# Mutating a minibinder against a Lin1244/Lin1753-like protein

The target is a Lin1244/Lin1753-like N-terminal domain-containing protein.

Target sequence: MPTREETTAAQEPMAFFSHDSNASQDVKCQRLIHRRGYDGYGRWWRLCEYLAATKGHRIAFETEEDALILAGVLGFGQSGAFDEYMAIEDCKSFVEELLDIGLLERDPDGFLTNFRMLKNALYFGRQRANGRKGGRPRKNQKNNDSAGQEV

Starting binder sequence: MTAAERLEELRAVVDSADNEDVREEFAEILDELEAEHEAGTLTPNGFVGAMFASRNRVEERVDDEDEPEIDEIMYAASDFHDELEEEAERQ

This is the structural model for those sequences.
Amino acid sequence: MPTREETTAAQEPMAFFSHDSNASQDVKCQRLIHRRGYDGYGRWWRLCEYLAATKGHRIAFETEEDALILAGVLGFGQSGAFDEYMAIEDCKSFVEELLDIGLLERDPDGFLTNFRMLKNALYFGRQRANGRKGGRPRKNQKNNDSAGQEV
Amino acid sequence: MTAAERLEELRAVVDSADNEDVREEFAEILDELEAEHEAGTLTPNGFVGAMFASRNRVEERVDDEDEPEIDEIMYAASDFHDELEEEAERQ
């Protein structure tokens, strides 16, 4: 059975704007559109989709291989006129732009993420638990001392 | 309920975790986050980032059967985060 995190990531749409608190993202999105056009905005939404589907809602971006993988996800180098080097450099430039705008952020371990997405993941998880009325898996039944329940 | 009271509830959930790696990882980060909150330097984004980074680190070391108690920790974290945002948004 998939974990709650995997179920949330696999099933939930990429709706950054499904709740309140989207005002600052709207401004950052407008800056992205101004700087990169709607093509850049579309790649941003593809990145959001990718992040949400990835376990932990974060991605590594330290090596050239990391950049190549993300370039493929974001559609850089899809035309037969591109070589891989240009796709990687375009992807790096785009990531740097998103970091500068503040749409993309680094967590304490240096992974790329978006803190609003993480906030939404907390909210959706809590909303599901509340809707089920104590719907977390049943691990609250402590029968013995905790020392006796090591698995 | 106050942010301090929610933080006490989060700590209680962490302390009740059966898996030692889960309990130790989150207890250590909570010590840091409580100190930041007392100092007035803990932001809602900083809290979320730290909690998810700790979740990601501990999930490398646990099995599927440990995931429900990690979820409980994150649910309690959500309750504290709500109060932390209200503190940050007053006016």
């Amino acid at each position: 059975m998939p974990t709650r995190e995997e179920t949330t990531a696999a099933q939930e749409p990429m709706a950054f704007f499904s709740h309140d608190s989207n005002a600052s993202q709207d401004v950052k999105c407008q800056r992205l559109i101004h700087r990169r056009g709607y093509d850049g905005y579309g790649r941003w939404w593809r990145l959001c989709e990718y992040l949400a589907a990835t376990k932990g809602h974060r991605i590594a971006f330290e090596t050239e291989e990391d950049a190549l993988i993300l370039a493929g996800v974001l559609g850089f180098g899809q035309s037969g006129a591109f070589d891989e080097y240009m796709a990687i450099e375009d992807c790096k430039s785009f990531v740097e732009e998103l970091l500068d705008i503040g749409l993309l952020e680094r967590d304490p371990d240096g992974f790329l993420t978006n803190f609003r997405m993480l906030k939404n993941a907390l909210y959706f998880g809590r909303q599901r638990a509340n809707g089920r009325k104590g719907g977390r898996p049943r691990k609250n039944q402590k029968n013995n001392d905790s020392a006796g329940q090591e698995v | 309920m106050t942010a301090a009271e929610r933080l006490e509830e989060l700590r209680a959930v962490v302390d009740s975790a059966d898996n030692e790696d889960v309990r130790e990882e989150f207890a250590e980060i909570l010590d840091e986050l409580e100190a930041e909150h007392e100092a007035g330097t803990l932001t809602p984004n900083g809290f979320v980032g730290a909690m998810f980074a700790s979740r990601n680190r501990v999930e490398e070391r646990v099995d599927d059967e440990d995931e429900p108690e990690i979820d409980e920790i994150m649910y309690a974290a959500s309750d504290f985060h709500d109060e932390l945002e209200e503190e940050a948004e007053r006016q």

Every structure here is predicted, and each mutation's effect is inferred from the modelled interface rather than measured.

## 1. Positions 71 and 82

The first candidate changes D to E at positions 71 and 82, both on binder helix 4. The calculation strongly favors it, making it the incumbent.

Binder E82 keeps aspartate's salt bridge to target R126 and adds a backbone hydrogen bond with target Y123, while position 71 leaves target R4. The pose shifts, bringing binder Y75 to target N130 and binder H81 to Y123. Glutamate's longer reach may help, though neither mutation is isolated.

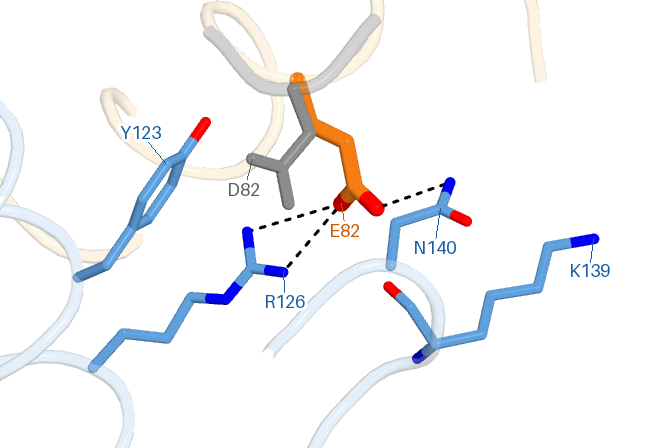
D to E at position 82, with the old side chain gray, the new one orange, and target Y123, R126, K139 and N140 blue. Only one of the repeated predictions is pictured each time, with dashes for its possible hydrogen bonds; a bond that most other predictions lack is treated as absent in the text.

## 2. Positions 56, 78, 82 and 85

Next come N to E at position 56, S to Y at 78, E to M at 82 and E to V at 85. This set is strongly disfavored.

No reliable pose emerges, so only the old contacts offer clues. Methionine and valine cannot replace the salt bridges to target R126 and K119. Tyrosine may also crowd the spot where serine meets target L122, Y123 and R126.

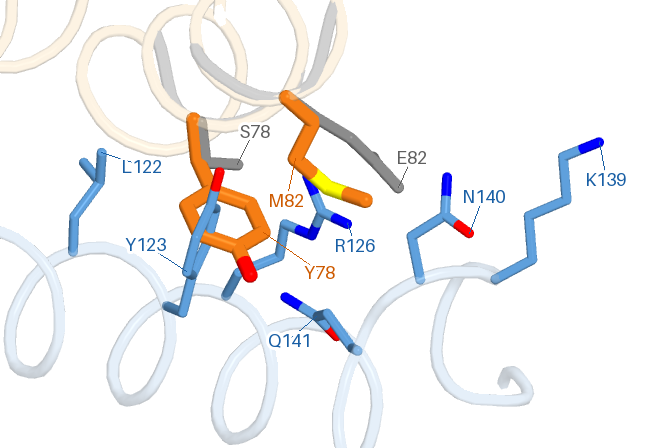
S to Y at position 78 and E to M at 82, overlaid on the incumbent's pose near target L122, Y123 and R126.

## 3. Positions 75 and 81

Y to V at position 75 and H to L at 81 are favored by the calculation, and both carry forward.

On helix 4, valine keeps tyrosine's contact with target R126 but gives up A129 and N130. Leucine lies against target K119, L122 and Y123 as histidine did, and binder E85 takes over hydrogen bonding to Y123. Leucine plausibly suits this largely nonpolar patch, although either mutation could supply the gain.

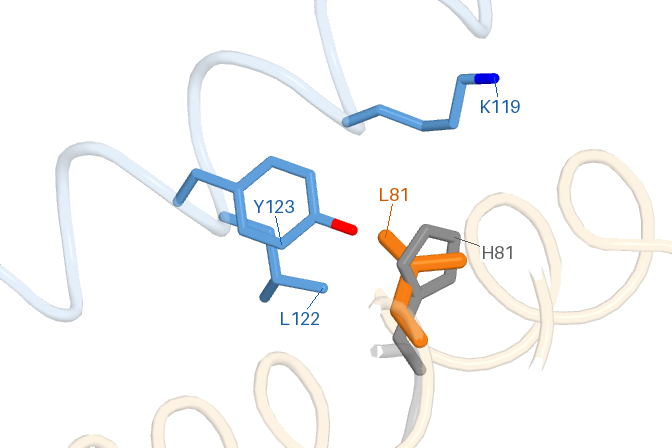
H to L at position 81, beside target K119, L122 and Y123.

## 4. Positions 45 and 78

With N to G at position 45 and S to T at 78, the calculation is indifferent, and the incumbent stays.

Glycine only grazes target F115, where asparagine rested. Threonine keeps serine's neighbors, target L122, Y123 and R126. Binder V48 gains contact with L122 as binder L81 loses it, so small changes may cancel.

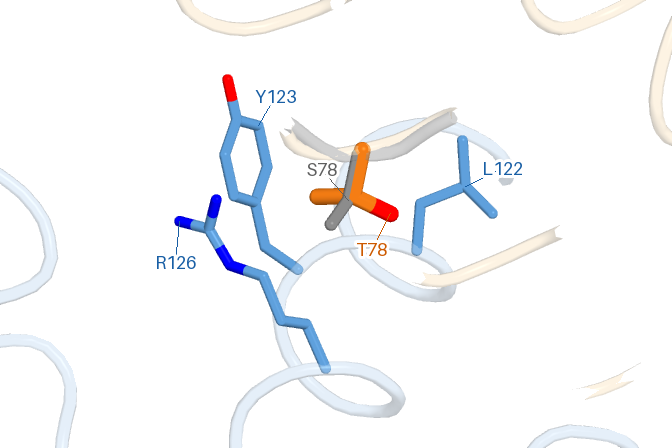
S to T at position 78 near target L122, Y123 and R126, with the old binder overlaid on the new pose.

## 5. Positions 52 and 53

This candidate puts F to Y at position 52 and A to R at 53, on helix 3. It is heavily disfavored.

Tyrosine still meets target L118 and L122, and arginine adds target D109 to alanine's contact with P108. Elsewhere, however, binder V48, N56 and L81 each lose an interaction. A hydroxyl may be awkward among leucines, or arginine's bulk may disturb the fit.

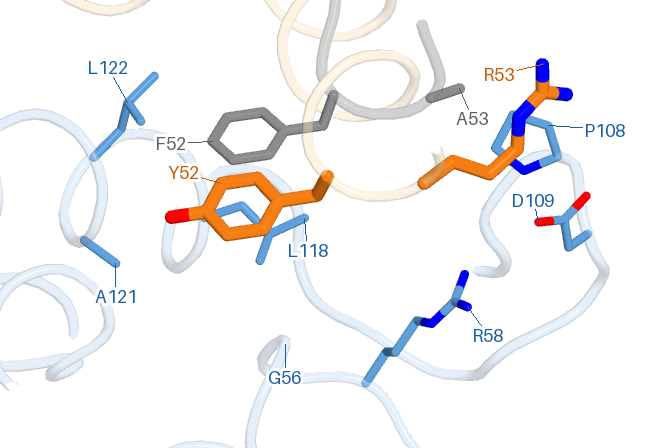
F to Y at position 52 and A to R at 53, with target P108, D109, L118 and L122.

## 6. Positions 60 and 82

E to D at position 60 comes with E to P at 82, and the calculation disfavors the pair.

Position 60 loses its faint contact with target R58. Proline rests on target Y123 but surrenders the backbone hydrogen bond and the salt bridge to target R126. Lacking an amide hydrogen, it may also destabilize helix 4.

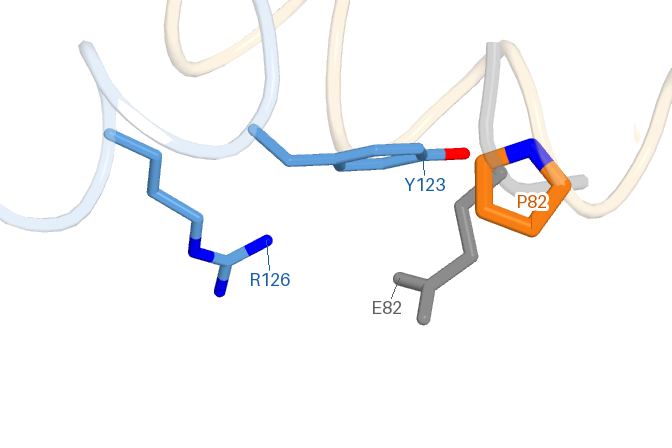
E to P at position 82, next to target Y123 and R126.

## 7. Positions 45 and 56

Changing N to D at position 45 and N to P at 56 is strongly disfavored.

Aspartate stays on target F115 and pairs with K119, but sits near the target's negatively charged E105. Proline loses asparagine's contact with target R58 and its hydrogen bond to the G56 backbone. A proline within helix 3 is a likely liability, though the two effects cannot be separated.

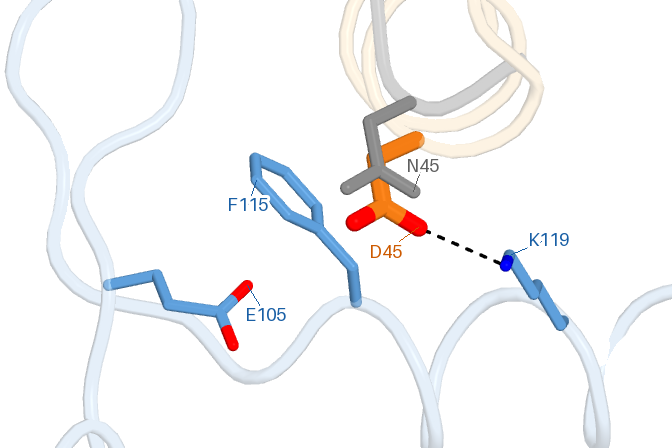
N to D at position 45, among target E105, F115 and K119.

## 8. Positions 1, 49, 55 and 78

Here the mutations are M to P at position 1, G to L at 49, R to K at 55 and S to A at 78. The calculation favors this candidate, which becomes the incumbent.

Where glycine merely brushed target P108 and F115, leucine reaches from helix 3 across target E105, D107, T113 and F115. Binder N45 also gains a hydrogen bond to E105. Alanine keeps serine's contacts, and positions 1 and 55 have no lasting ones. Filling the space at 49 is an attractive but unproven explanation.

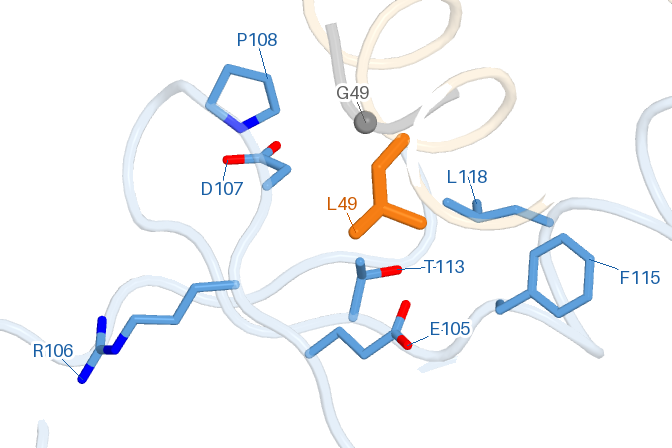
G to L at position 49, with target E105, D107, T113 and F115.

## 9. Positions 1 and 74

P to L at position 1, together with M to R at 74, is sharply disfavored.

Position 1 remains off the interface. Arginine keeps methionine's contact with target L122 and hydrogen bonds to the backbone of L122 and G125. But the pose moves, and binder L49 leaves target E105, D107 and T113. Accommodating a charge here may cost more than the new bonds return.

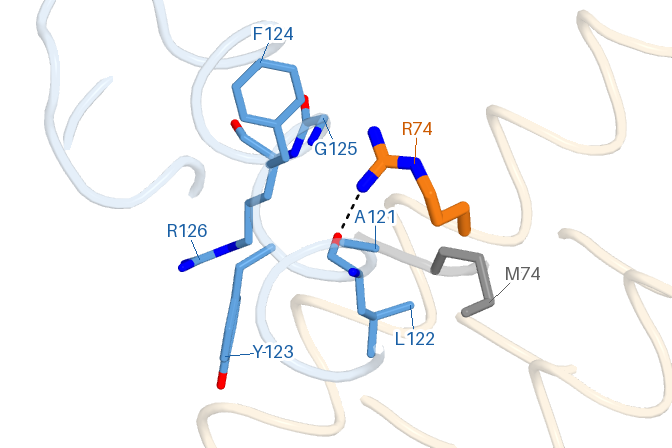
M to R at position 74, alongside target residues A121 through R126.

## 10. Positions 50, 52, 56 and 75

This candidate combines A to I at position 50, F to I at 52, N to W at 56 and V to L at 75. The calculation strongly disfavors it.

In a shifted pose, binder I52 keeps target L118 but trades A121 and L122 for G56 and H57. Position 56 moves from target R58 to K55. Binder L75 adds target A129, while binder I50 finds no partner. Reshaping helix 3 may unseat it.

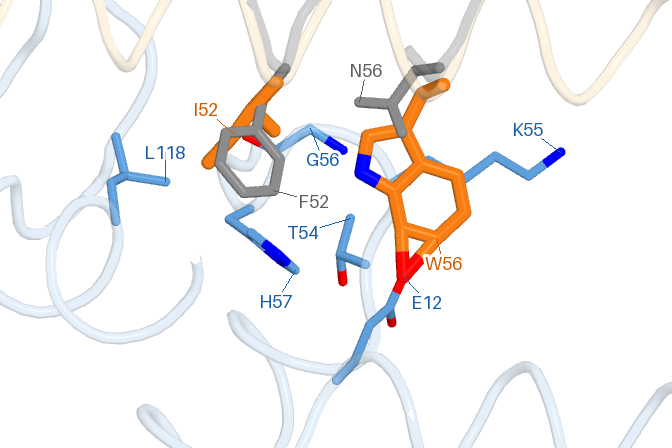
N to W at position 56 and F to I at 52 near target K55, G56, H57 and L118, with the old binder overlaid on the new pose.

## 11. Positions 60, 75, 81 and 82

E to Y at position 60, V to L at 75, L to D at 81 and E to P at 82 are together disfavored by a wide margin.

Positions 60 and 82 lose their salt bridges to target R58 and R126. Aspartate abandons leucine's patch on target K119, L122 and Y123, and position 75 slides from R126 to target A129 as the pose changes. These losses probably compound.

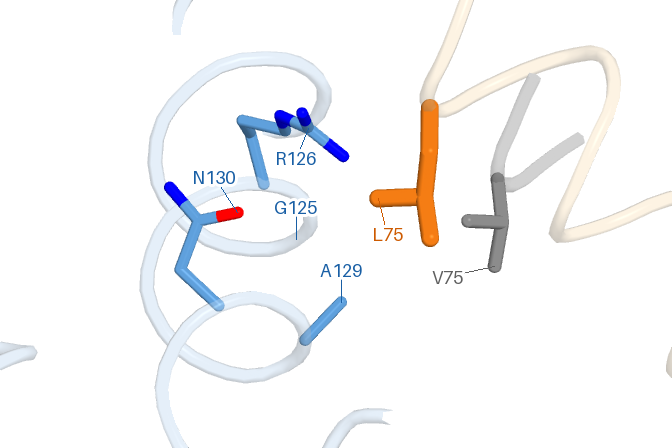
V to L at position 75, near target G125, R126, A129 and N130.

## 12. Positions 52 and 79

The pairing of F to V at position 52 with D to L at 79 is strongly disfavored by the calculation.

Phenylalanine spans target L118, A121 and L122, whereas valine reaches only L118. Leucine touches target R126 but cannot reproduce aspartate's salt bridge. Binder L49 also loses much of its packing. Both the ring's size and the acid's charge may matter.

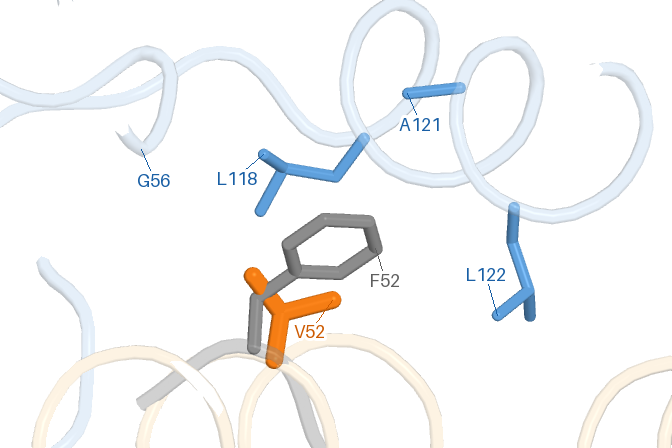
F to V at position 52, with target G56, L118, A121 and L122.

## 13. Positions 49 and 57

Helix 3 now takes L to V at position 49 and R to L at 57. The result is heavily disfavored.

The shorter valine retains target D107 and F115 but misses E105 and T113. Removing arginine ends the salt bridge to target D109, and the binder shifts. Both mutations plausibly loosen its hold on the target's strands and adjoining loop.

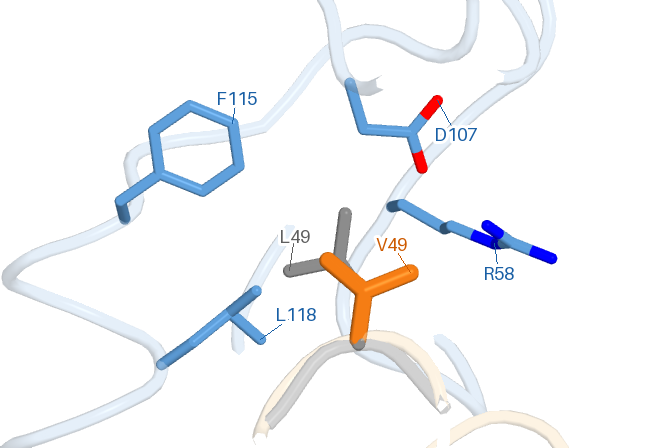
L to V at position 49 near target D107 and F115, with the old binder overlaid on the new pose.

## 14. Positions 49 and 89

L to R at position 49 and E to L at 89 give a candidate that the calculation disfavors.

Arginine forms a salt bridge with target E105 but gives up leucine's packing against D107, T113 and F115. Position 89 has no persistent target contact in either form. This suggests that broad packing at 49 is worth more than a charge pair.

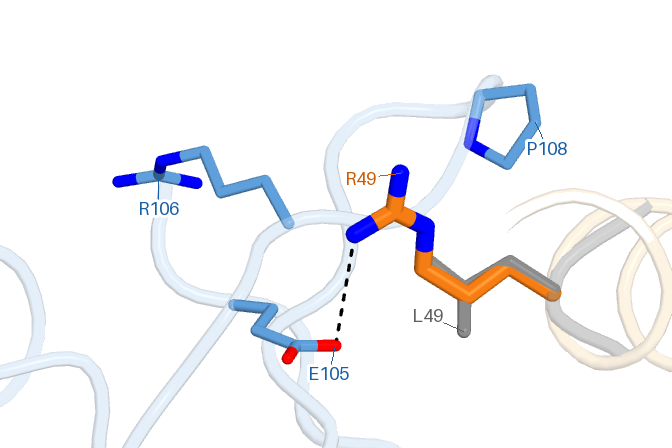
L to R at position 49 near target E105, R106 and P108, with the old binder overlaid on the new pose.

## 15. Positions 1 and 53

Introducing P to Y at position 1 and A to Y at 53 is strongly disfavored.

Position 1 again stays clear of the target. Alanine fits against target D107 and P108, whereas tyrosine lies on D109, which loses its salt bridge to binder R57. As with arginine earlier, the side chain at 53 may simply be too large.

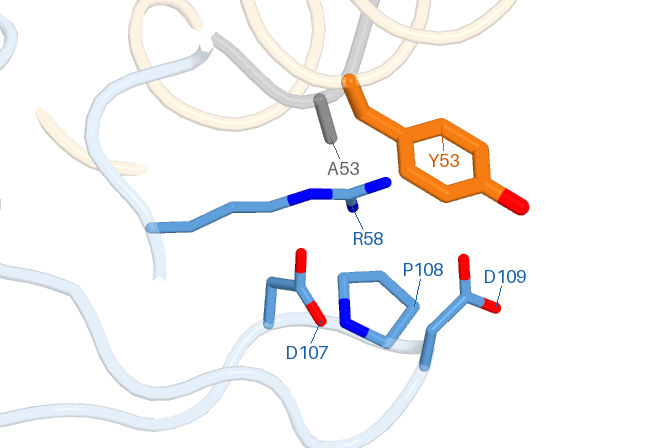
A to Y at position 53, beside target R58, D107, P108 and D109.

## 16. Positions 6, 35, 45 and 50

This candidate carries R to E at position 6, A to G at 35, N to E at 45 and A to S at 50. It is neither favored nor disfavored, so the incumbent remains.

Positions 6 and 35 lie off the interface, and serine skims target P108 as alanine did. Binder E45 keeps target F115 but swaps a hydrogen bond to target E105 for a like-charge encounter. Binder L49 loses target E105, D107 and T113. The contacts do not explain why this is tolerated.

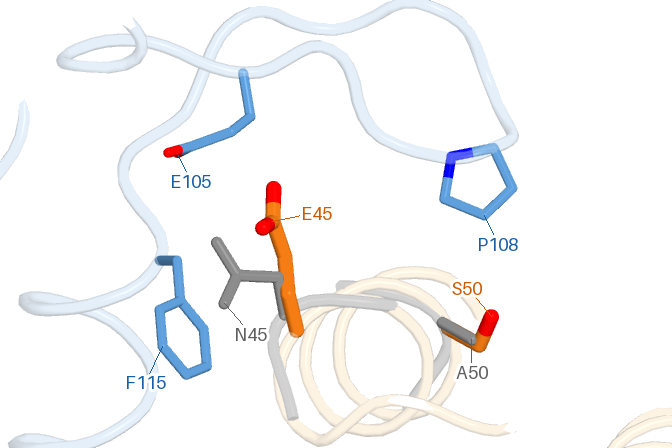
N to E at position 45 and A to S at 50, with target E105, P108 and F115.

## What the predictions favor

Candidate 8 is the overall best, strongly favored over the start and with a confidently predicted interface. It accumulates the mutations of candidates 1, 3 and 8.

Final binder sequence: PTAAERLEELRAVVDSADNEDVREEFAEILDELEAEHEAGTLTPNGFVLAMFASKNRVEERVDDEDEPEIEEIMVAAADFLEELEEEAERQ

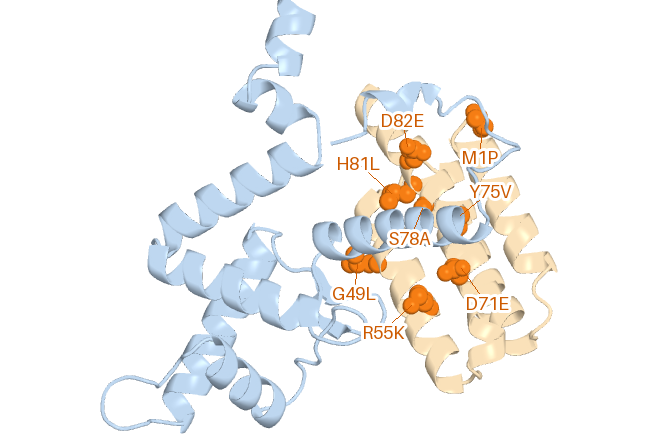
The final complex, with the target pale blue, the binder pale orange and side chains that differ from the start as orange spheres.

Because the mutations came in groups, preferences at single positions are inferences. The predictions favor a nonpolar center on binder helices 3 and 4. Leucine at 49 covers the target's strands and F115, valine at 48 meets target F115 and L118, and phenylalanine at 52 spans target L118, A121 and L122. Binder M74, V75 and L81 line the target helix from K119 to R126. Small side chains suit positions 53 and 78, while 45 appears more tolerant.

Around that center, the predictions favor complementary charges. Binder R57 pairs with target D109, and the binder's acids meet the target's bases: E60 with R58, E71 with R132, D79 and E82 with R126, and E85 with K119.

They disfavor candidates that remove these salt bridges, shrink 49 or 52, add bulk at 53 or 78, place a charge at 49, 74 or 81, or put proline at helical positions 56 or 82.